User: The target is an XRE-family helix-turn-helix transcriptional regulator from Hyphomicrobiales: MTPHQKALKSALEFRVRLKAARKNVGLTQEELVAIAECSAVTLSKLETGVNRPTYEILVSLAYALDVSPNALIGWDSDPPSQTEAAKKEQLTRLMLLAEHLSDEWIEQLVSIAEKASR

The starting design is a 64-residue minibinder: SSRREELEALMREYLERAERSTDPEEIKLSYLAAALIAFFLGDPRAPEYLDRAAEAYERVMAQR

Here is the predicted structure of the unmutated complex.
Amino acid sequence: MTPHQKALKSALEFRVRLKAARKNVGLTQEELVAIAECSAVTLSKLETGVNRPTYEILVSLAYALDVSPNALIGWDSDPPSQTEAAKKEQLTRLMLLAEHLSDEWIEQLVSIAEKASR
Amino acid sequence: SSRREELEALMREYLERAERSTDPEEIKLSYLAAALIAFFLGDPRAPEYLDRAAEAYERVMAQR
């Protein structure tokens, strides 16, 4: 993919990454807009993919969600093969979905990872 | 049994737990566990299990 094609993919997938990041920290859209100081209409259009964020909105959302802007745009410092990109996407999704697990569930996931790496 | 066989059995247990549960949080967590195991096994179904976990996650958030 060219740099421009990578940018288009990042923009198209932004809604998925934003919604997952918001849900992973347990915030409603209303709670997030209060923290990020944007409108509910702005956030709704971003999460449905109708709009793309301005620079300031992207940075505000990243701070409000306590994530790197890279997590929201899907930045990868190494341009890996399609298979490696898919693996990195799986790990990113898993980490986002796991951030608010109870201690019991965190221990179960850690146990699985330890068993798998032996 | 081998490490792979143990992981496959564990993955199946989490998939069954997810399928029988009516609690969206338990469904989410069970599919997450299954997805992690599938990822380590190189099982091509790992993305499918992540999709199901994300769907259950959306239901958990809708209840809050």
């Amino acid at each position: 993919m060219t740099p421009h094609q990578k940018a288009l993919k990042s923009a198209l997938e932004f809604r998925v990454r934003l919604k997952a990041a918001r849900k992973n920290v347990g915030l409603t859209q209303e709670e997030l807009v209060a923290i990020a100081e944007c409108s509910a209409v702005t956030l709704s259009k971003l999460e449905t993919g109708v709009n793309r964020p301005t620079y300031e909105i992207l940075v505000s959302l990243a701070y409000a969600l306590d994530v790197s802007p890279n997590a929201l745009i899907g930045w990868d410092s190494d341009p890996p093969s399609q298979t490696e990109a898919a693996k990195k996407e799986q790990l990113t999704r898993l980490m986002l979905l796991a951030e608010h697990l109870s201690d019991e569930w965190i221990e179960q996931l850690v146990s699985i990872a330890e068993k798998a790496s032996r | 049994s081998s490490r792979r066989e143990e992981l496959e059995a564990l993955m199946r247990e989490y998939l069954e737990r997810a399928e029988r549960s009516t609690d969206p949080e338990e469904i989410k967590l069970s599919y997450l566990a299954a997805a992690l195991i599938a990822f380590f096994l190189g099982d091509p179904r790992a993305p499918e299990y992540l999709d199901r976990a994300a769907e259950a996650y959306e239901r958990v958030m809708a209840q809050r």

How does it sit on the target?

Reply: Its three helices find no reliable placement there. All structures and outcomes here are computed predictions, untested by experiment. Each mutant is compared with the reference, the best design so far.

User: Does binding survive K28N/E58A intact?

Reply: Yes, predicted binding is about the same. Helices 2 and 3 each lose a charge, but the binder still has no dependable position. The start remains the reference.

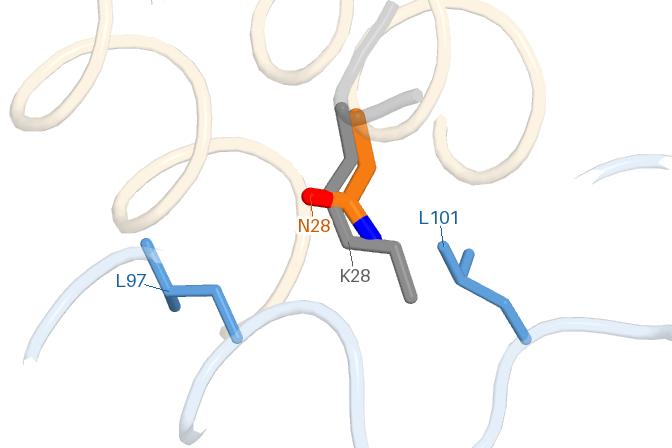
K28N near target Leu97 and Leu101, with the old side chain gray, the new one orange and target residues blue. The close-ups each come from a single predicted structure, whose polar contacts are dashed; the text follows the consensus of the predictions, so the two can differ.

User: Does L32T compromise recognition of the target?

Reply: No, modelled recognition is essentially unaffected. Placement is as uncertain with a small, polar threonine in helix 2 as with leucine, and the reference stands.

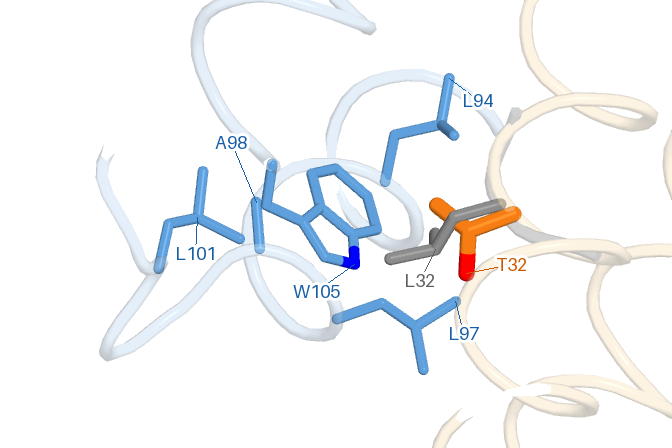
L32T near target Leu94, Leu97 and Ala98.

User: Might L36I/L50K/E58T be expected to bind more poorly?

Reply: Yes, poorer binding is expected, so it is dropped. Neither design docks reliably, leaving no contacts to explain why.

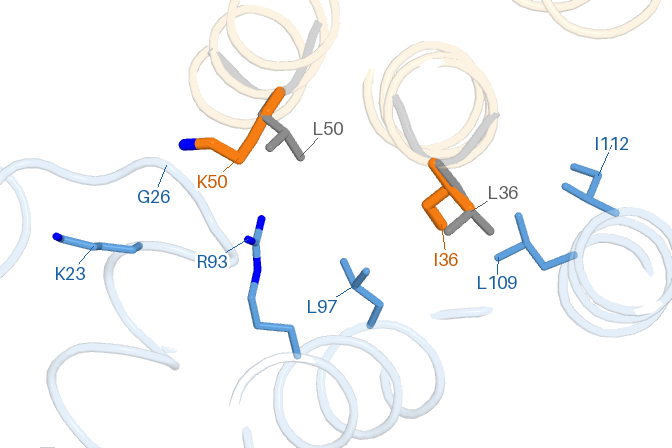
L50K and L36I near target Arg93, Leu97, Leu109 and Ile112, with the old binder overlaid on the new pose.

User: Does binding hold up under Y14I/M61R?

Reply: No, it is predicted to weaken, and the reference stays. Helix 1 loses a ring and helix 3 gains a charge, but without a settled interface the cause is unclear.

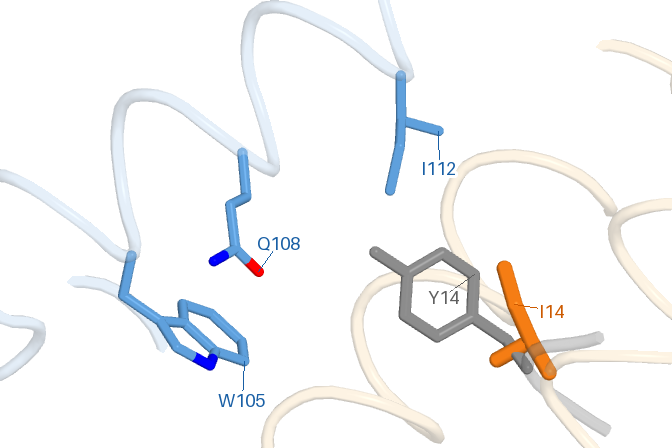
Y14I near target Trp105, Gln108 and Ile112.

User: Does L29F impair recognition?

Reply: No, predicted recognition improves greatly. The previously unplaced binder now docks, with its Phe29, in helix 2, against target Leu101, Trp105, Gln108, Leu109 and Ile112. The broad ring probably fills this mostly hydrophobic patch better than leucine. This mutant becomes the reference.

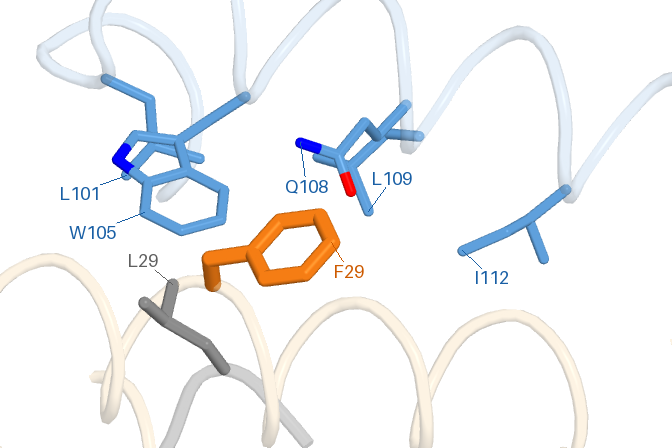
L29F near target Leu101, Trp105, Gln108, Leu109 and Ile112.

User: Should E6M/L32E/A46V bind more poorly?

Reply: Yes, far poorer binding is expected, and reliable docking is lost. In the reference, binder Leu32 rests on target Leu97, Ala98 and Leu109, whereas binder Glu6 has no lasting contact and Ala46 only grazes target Gln90. Burying a charge at 32 is the likeliest cause, though it is not isolated. Nothing is kept.

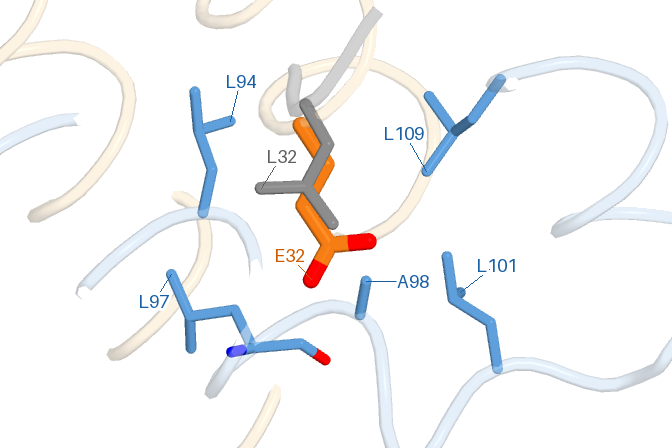
L32E near target Leu97, Ala98 and Leu109.

User: Does binding survive E8R?

Reply: Yes, it is predicted to stay intact. Neither side chain at this helix 1 position steadily engages the target, which may be why charge reversal is tolerated. The reference keeps Glu8.

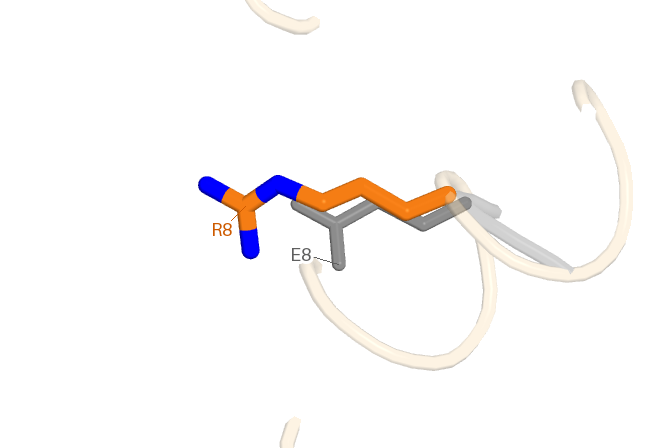
E8R, with no target residue close enough to draw.

User: Does E6I/E25M/F40A compromise recognition?

Reply: Yes, modelled recognition suffers badly. Binder Glu25 lies against target Leu101 and Trp105 and hydrogen-bonds to the Ser102 backbone; methionine merely brushes Leu101. At the other end of helix 2, binder Phe40 covers target Ala113, Ala116 and Ser117, while alanine reaches only Ala116. Either loss could matter, and binder position 6 has no steady contact either way. The reference stands.

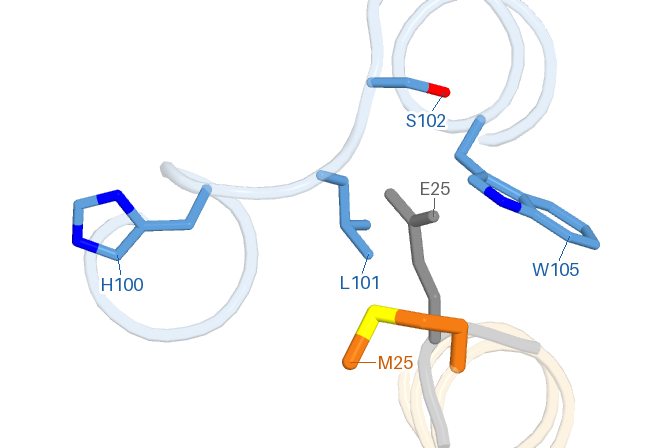
E25M near target Leu101, Ser102 and Trp105.

User: Might R3P/K28L bind the target more poorly?

Reply: No, it should bind better, and it becomes the reference. In helix 1, proline gives up arginine's contact with target Arg118 and its hydrogen bond to the Lys115 backbone. Binder Leu28 loses lysine's hydrogen bond to target Asn24 but stays on Leu101, plausibly a better match for a nonpolar side chain. Elsewhere, binder Tyr57 gains target Leu12 and Leu97, binder Glu58 gains target Leu8, and binder Leu50 leaves target Leu97. Neither substitution can be credited alone.

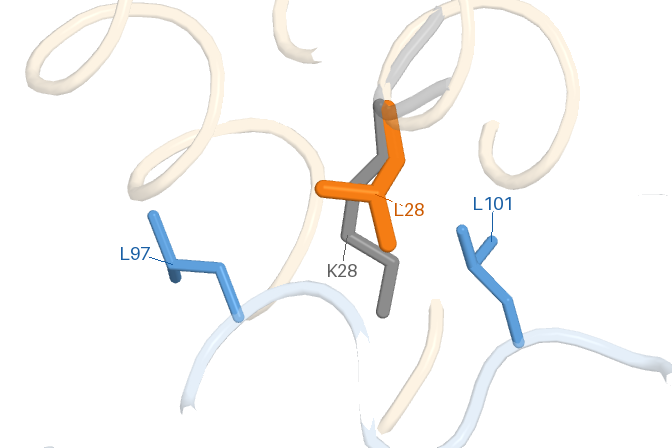
K28L near target Leu97 and Leu101, with the old binder overlaid on the new pose.

User: Does binding come through F39W/L50F intact?

Reply: No, computed binding weakens, so neither is kept. Binder Trp39 retains phenylalanine's contacts with target Lys87, Gln90 and Leu91, adding hydrogen bonds to Gln90 and the Lys87 backbone. Binder Phe50, like leucine, meets target Gln90, Arg93 and Leu94, while target Leu94 trades binder Leu36 for Leu32. These contacts do not explain the decline.

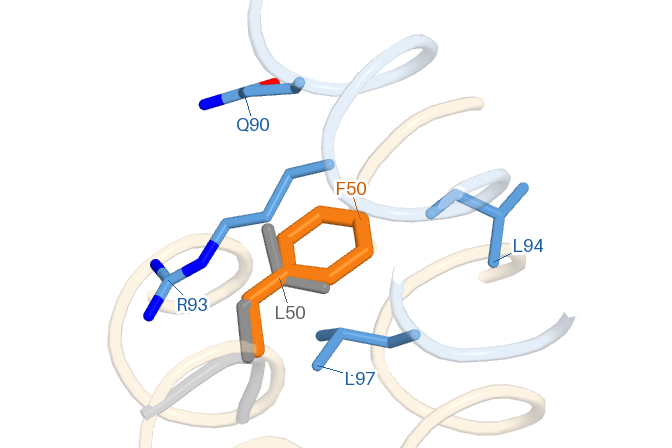
L50F near target Gln90, Arg93 and Leu94, with the old binder overlaid on the new pose.

User: Is recognition compromised by F39D/L50I/E58Q?

Reply: Yes, severely, according to the prediction. Binder Asp39 exchanges the ring's packing for a salt bridge to target Lys87, and binder Ile50 loses target Leu94. Binder Gln58 touches target Val25, giving up glutamate's contact with target Leu8 and salt bridge to Arg52. Lost nonpolar packing may outweigh the new charge pair. The reference is unchanged.

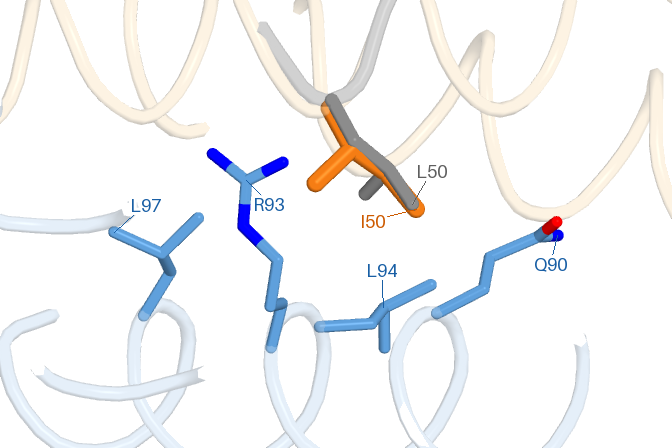
L50I near target Gln90, Arg93 and Leu94, with the old binder overlaid on the new pose.

User: Would F29W/L32R/E55Q be expected to bind less well?

Reply: Yes, it should bind far less well, and it no longer docks reliably. Binder Glu55 only skims target Gln5 and Leu8, so suspicion falls on binder positions 29 and 32, which normally share target Leu109. Tryptophan may be too bulky, and arginine brings charge to a hydrophobic surface. The mutant is set aside.

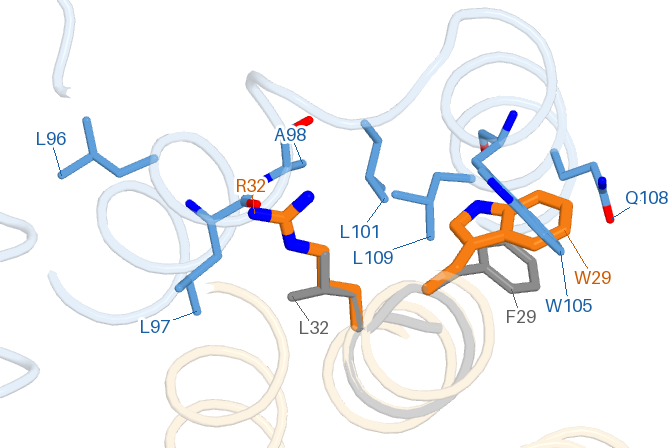
F29W and L32R near target Leu97, Trp105 and Leu109, with the mutant overlaid on the earlier design's pose.

User: Does binding survive R17M/A46I/P47D intact?

Reply: Yes, and it is predicted to improve. Binder Met17 rests on target Trp105, as arginine does. In helix 3, Ala46 and Pro47 scarcely reach the target, whereas Ile46 presses against target Gln90 and binder Asp47 hydrogen-bonds to it. Binder Leu32 also gains target Leu94. A closer fit around Gln90 may explain the gain, though the substitutions are not separated. All three enter the reference.

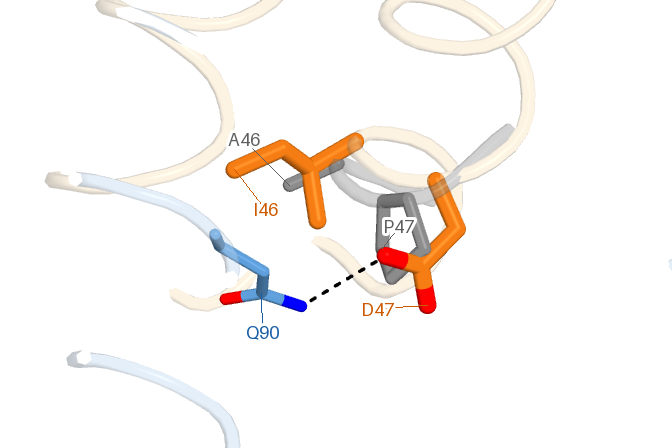
P47D and A46I near target Gln90.

User: Does L28E/F39Q harm recognition?

Reply: Yes, predicted recognition is compromised. Binder Glu28 swaps leucine's packing on target Leu101 for a hydrogen bond to His100, while binder Gln39 keeps target Leu91 but loses Lys87. Binder Leu32 also leaves target Leu109, and binder Arg64 loses its bond to the target's His100 backbone. Polar side chains seem poor replacements here, and the reference stays.

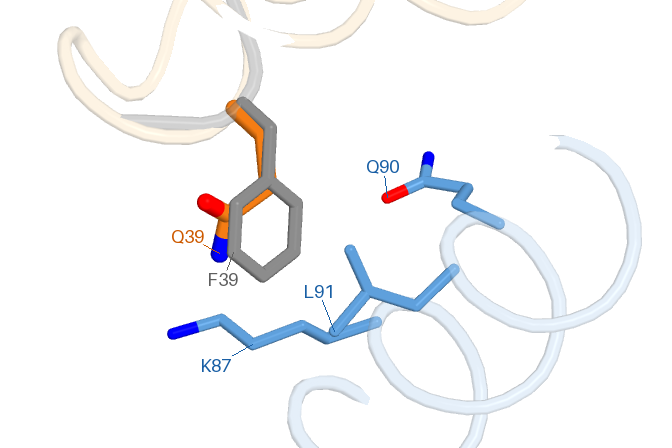
F39Q near target Lys87, Gln90 and Leu91.

User: Might L7F/F29L/A35D bind more poorly?

Reply: Yes, much poorer binding is expected. Returning binder position 29 to leucine loses target Gln108 and Ile112, though it picks up Leu101. Binder Phe7 adds target Lys115 to Ala116, and binder Asp35, like alanine, only grazes target Leu94. Given L29F's effect alone, losing that ring is probably a major cause. None is retained.

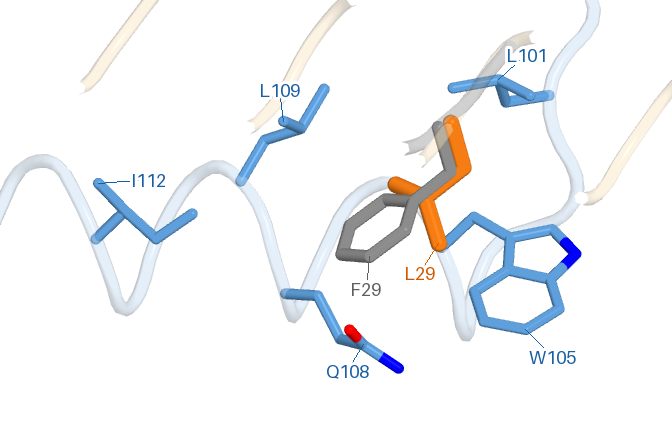
F29L near target Trp105, Gln108, Leu109 and Ile112.

User: Does binding withstand F29N/L50F/A53G?

Reply: No, modelled binding weakens sharply. Of the ring's partners, binder Asn29 keeps only target Trp105, and binder Glu25 loses its bond to target Ser102. Binder Phe50 preserves leucine's contacts, while Gly53 loses a faint touch on target Leu97 and may loosen helix 3. Asparagine is probably too small and polar for its patch. The reference stands.

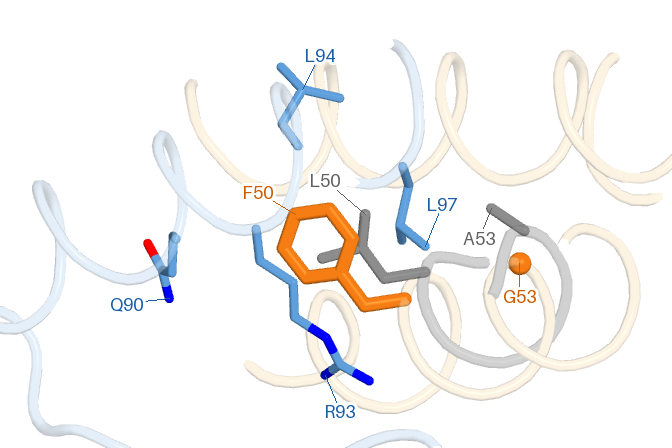
L50F and A53G near target Gln90, Arg93, Leu94 and Leu97.

User: Which design is best overall?

Reply: R3P/R17M/K28L/L29F/A46I/P47D has a confidently modelled interface and is predicted to bind far better than the start: SSPREELEALMREYLEMAERSTDPEEILFSYLAAALIAFFLGDPRIDEYLDRAAEAYERVMAQR

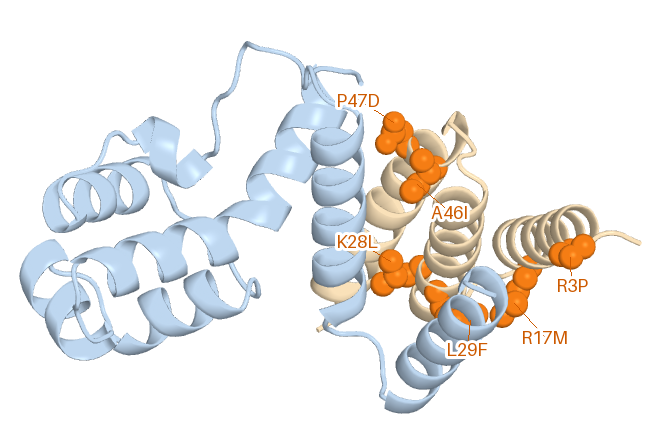
The final complex, with the target pale blue, the binder pale orange and side chains that differ from the start as orange spheres.

User: What does this target want from a binder?

Reply: The predictions favor a hydrophobic face on helix 2. The clearest evidence is for binder Phe29, against target Trp105, Gln108, Leu109 and Ile112. Beside it, binder Leu28, Leu32 and Leu36 cover the target's leucines, while binder Phe39 meets target Lys87 and Leu91, and binder Phe40 meets target Ala113, Ala116 and Ser117.

Around that face, they favor binder Glu25 bonding to the target's Ser102 backbone, binder Ile46 and Asp47 at target Gln90, and binder Leu50 reaching target Leu94. These preferences are less certain because they come from combined substitutions.

With the same caution, the predictions argue against charge at binder position 32, smaller or bulkier residues at 29, shrinking Phe40, and replacing Phe39 or Leu50. New hydrogen bonds or salt bridges do not appear to repay lost hydrophobic packing.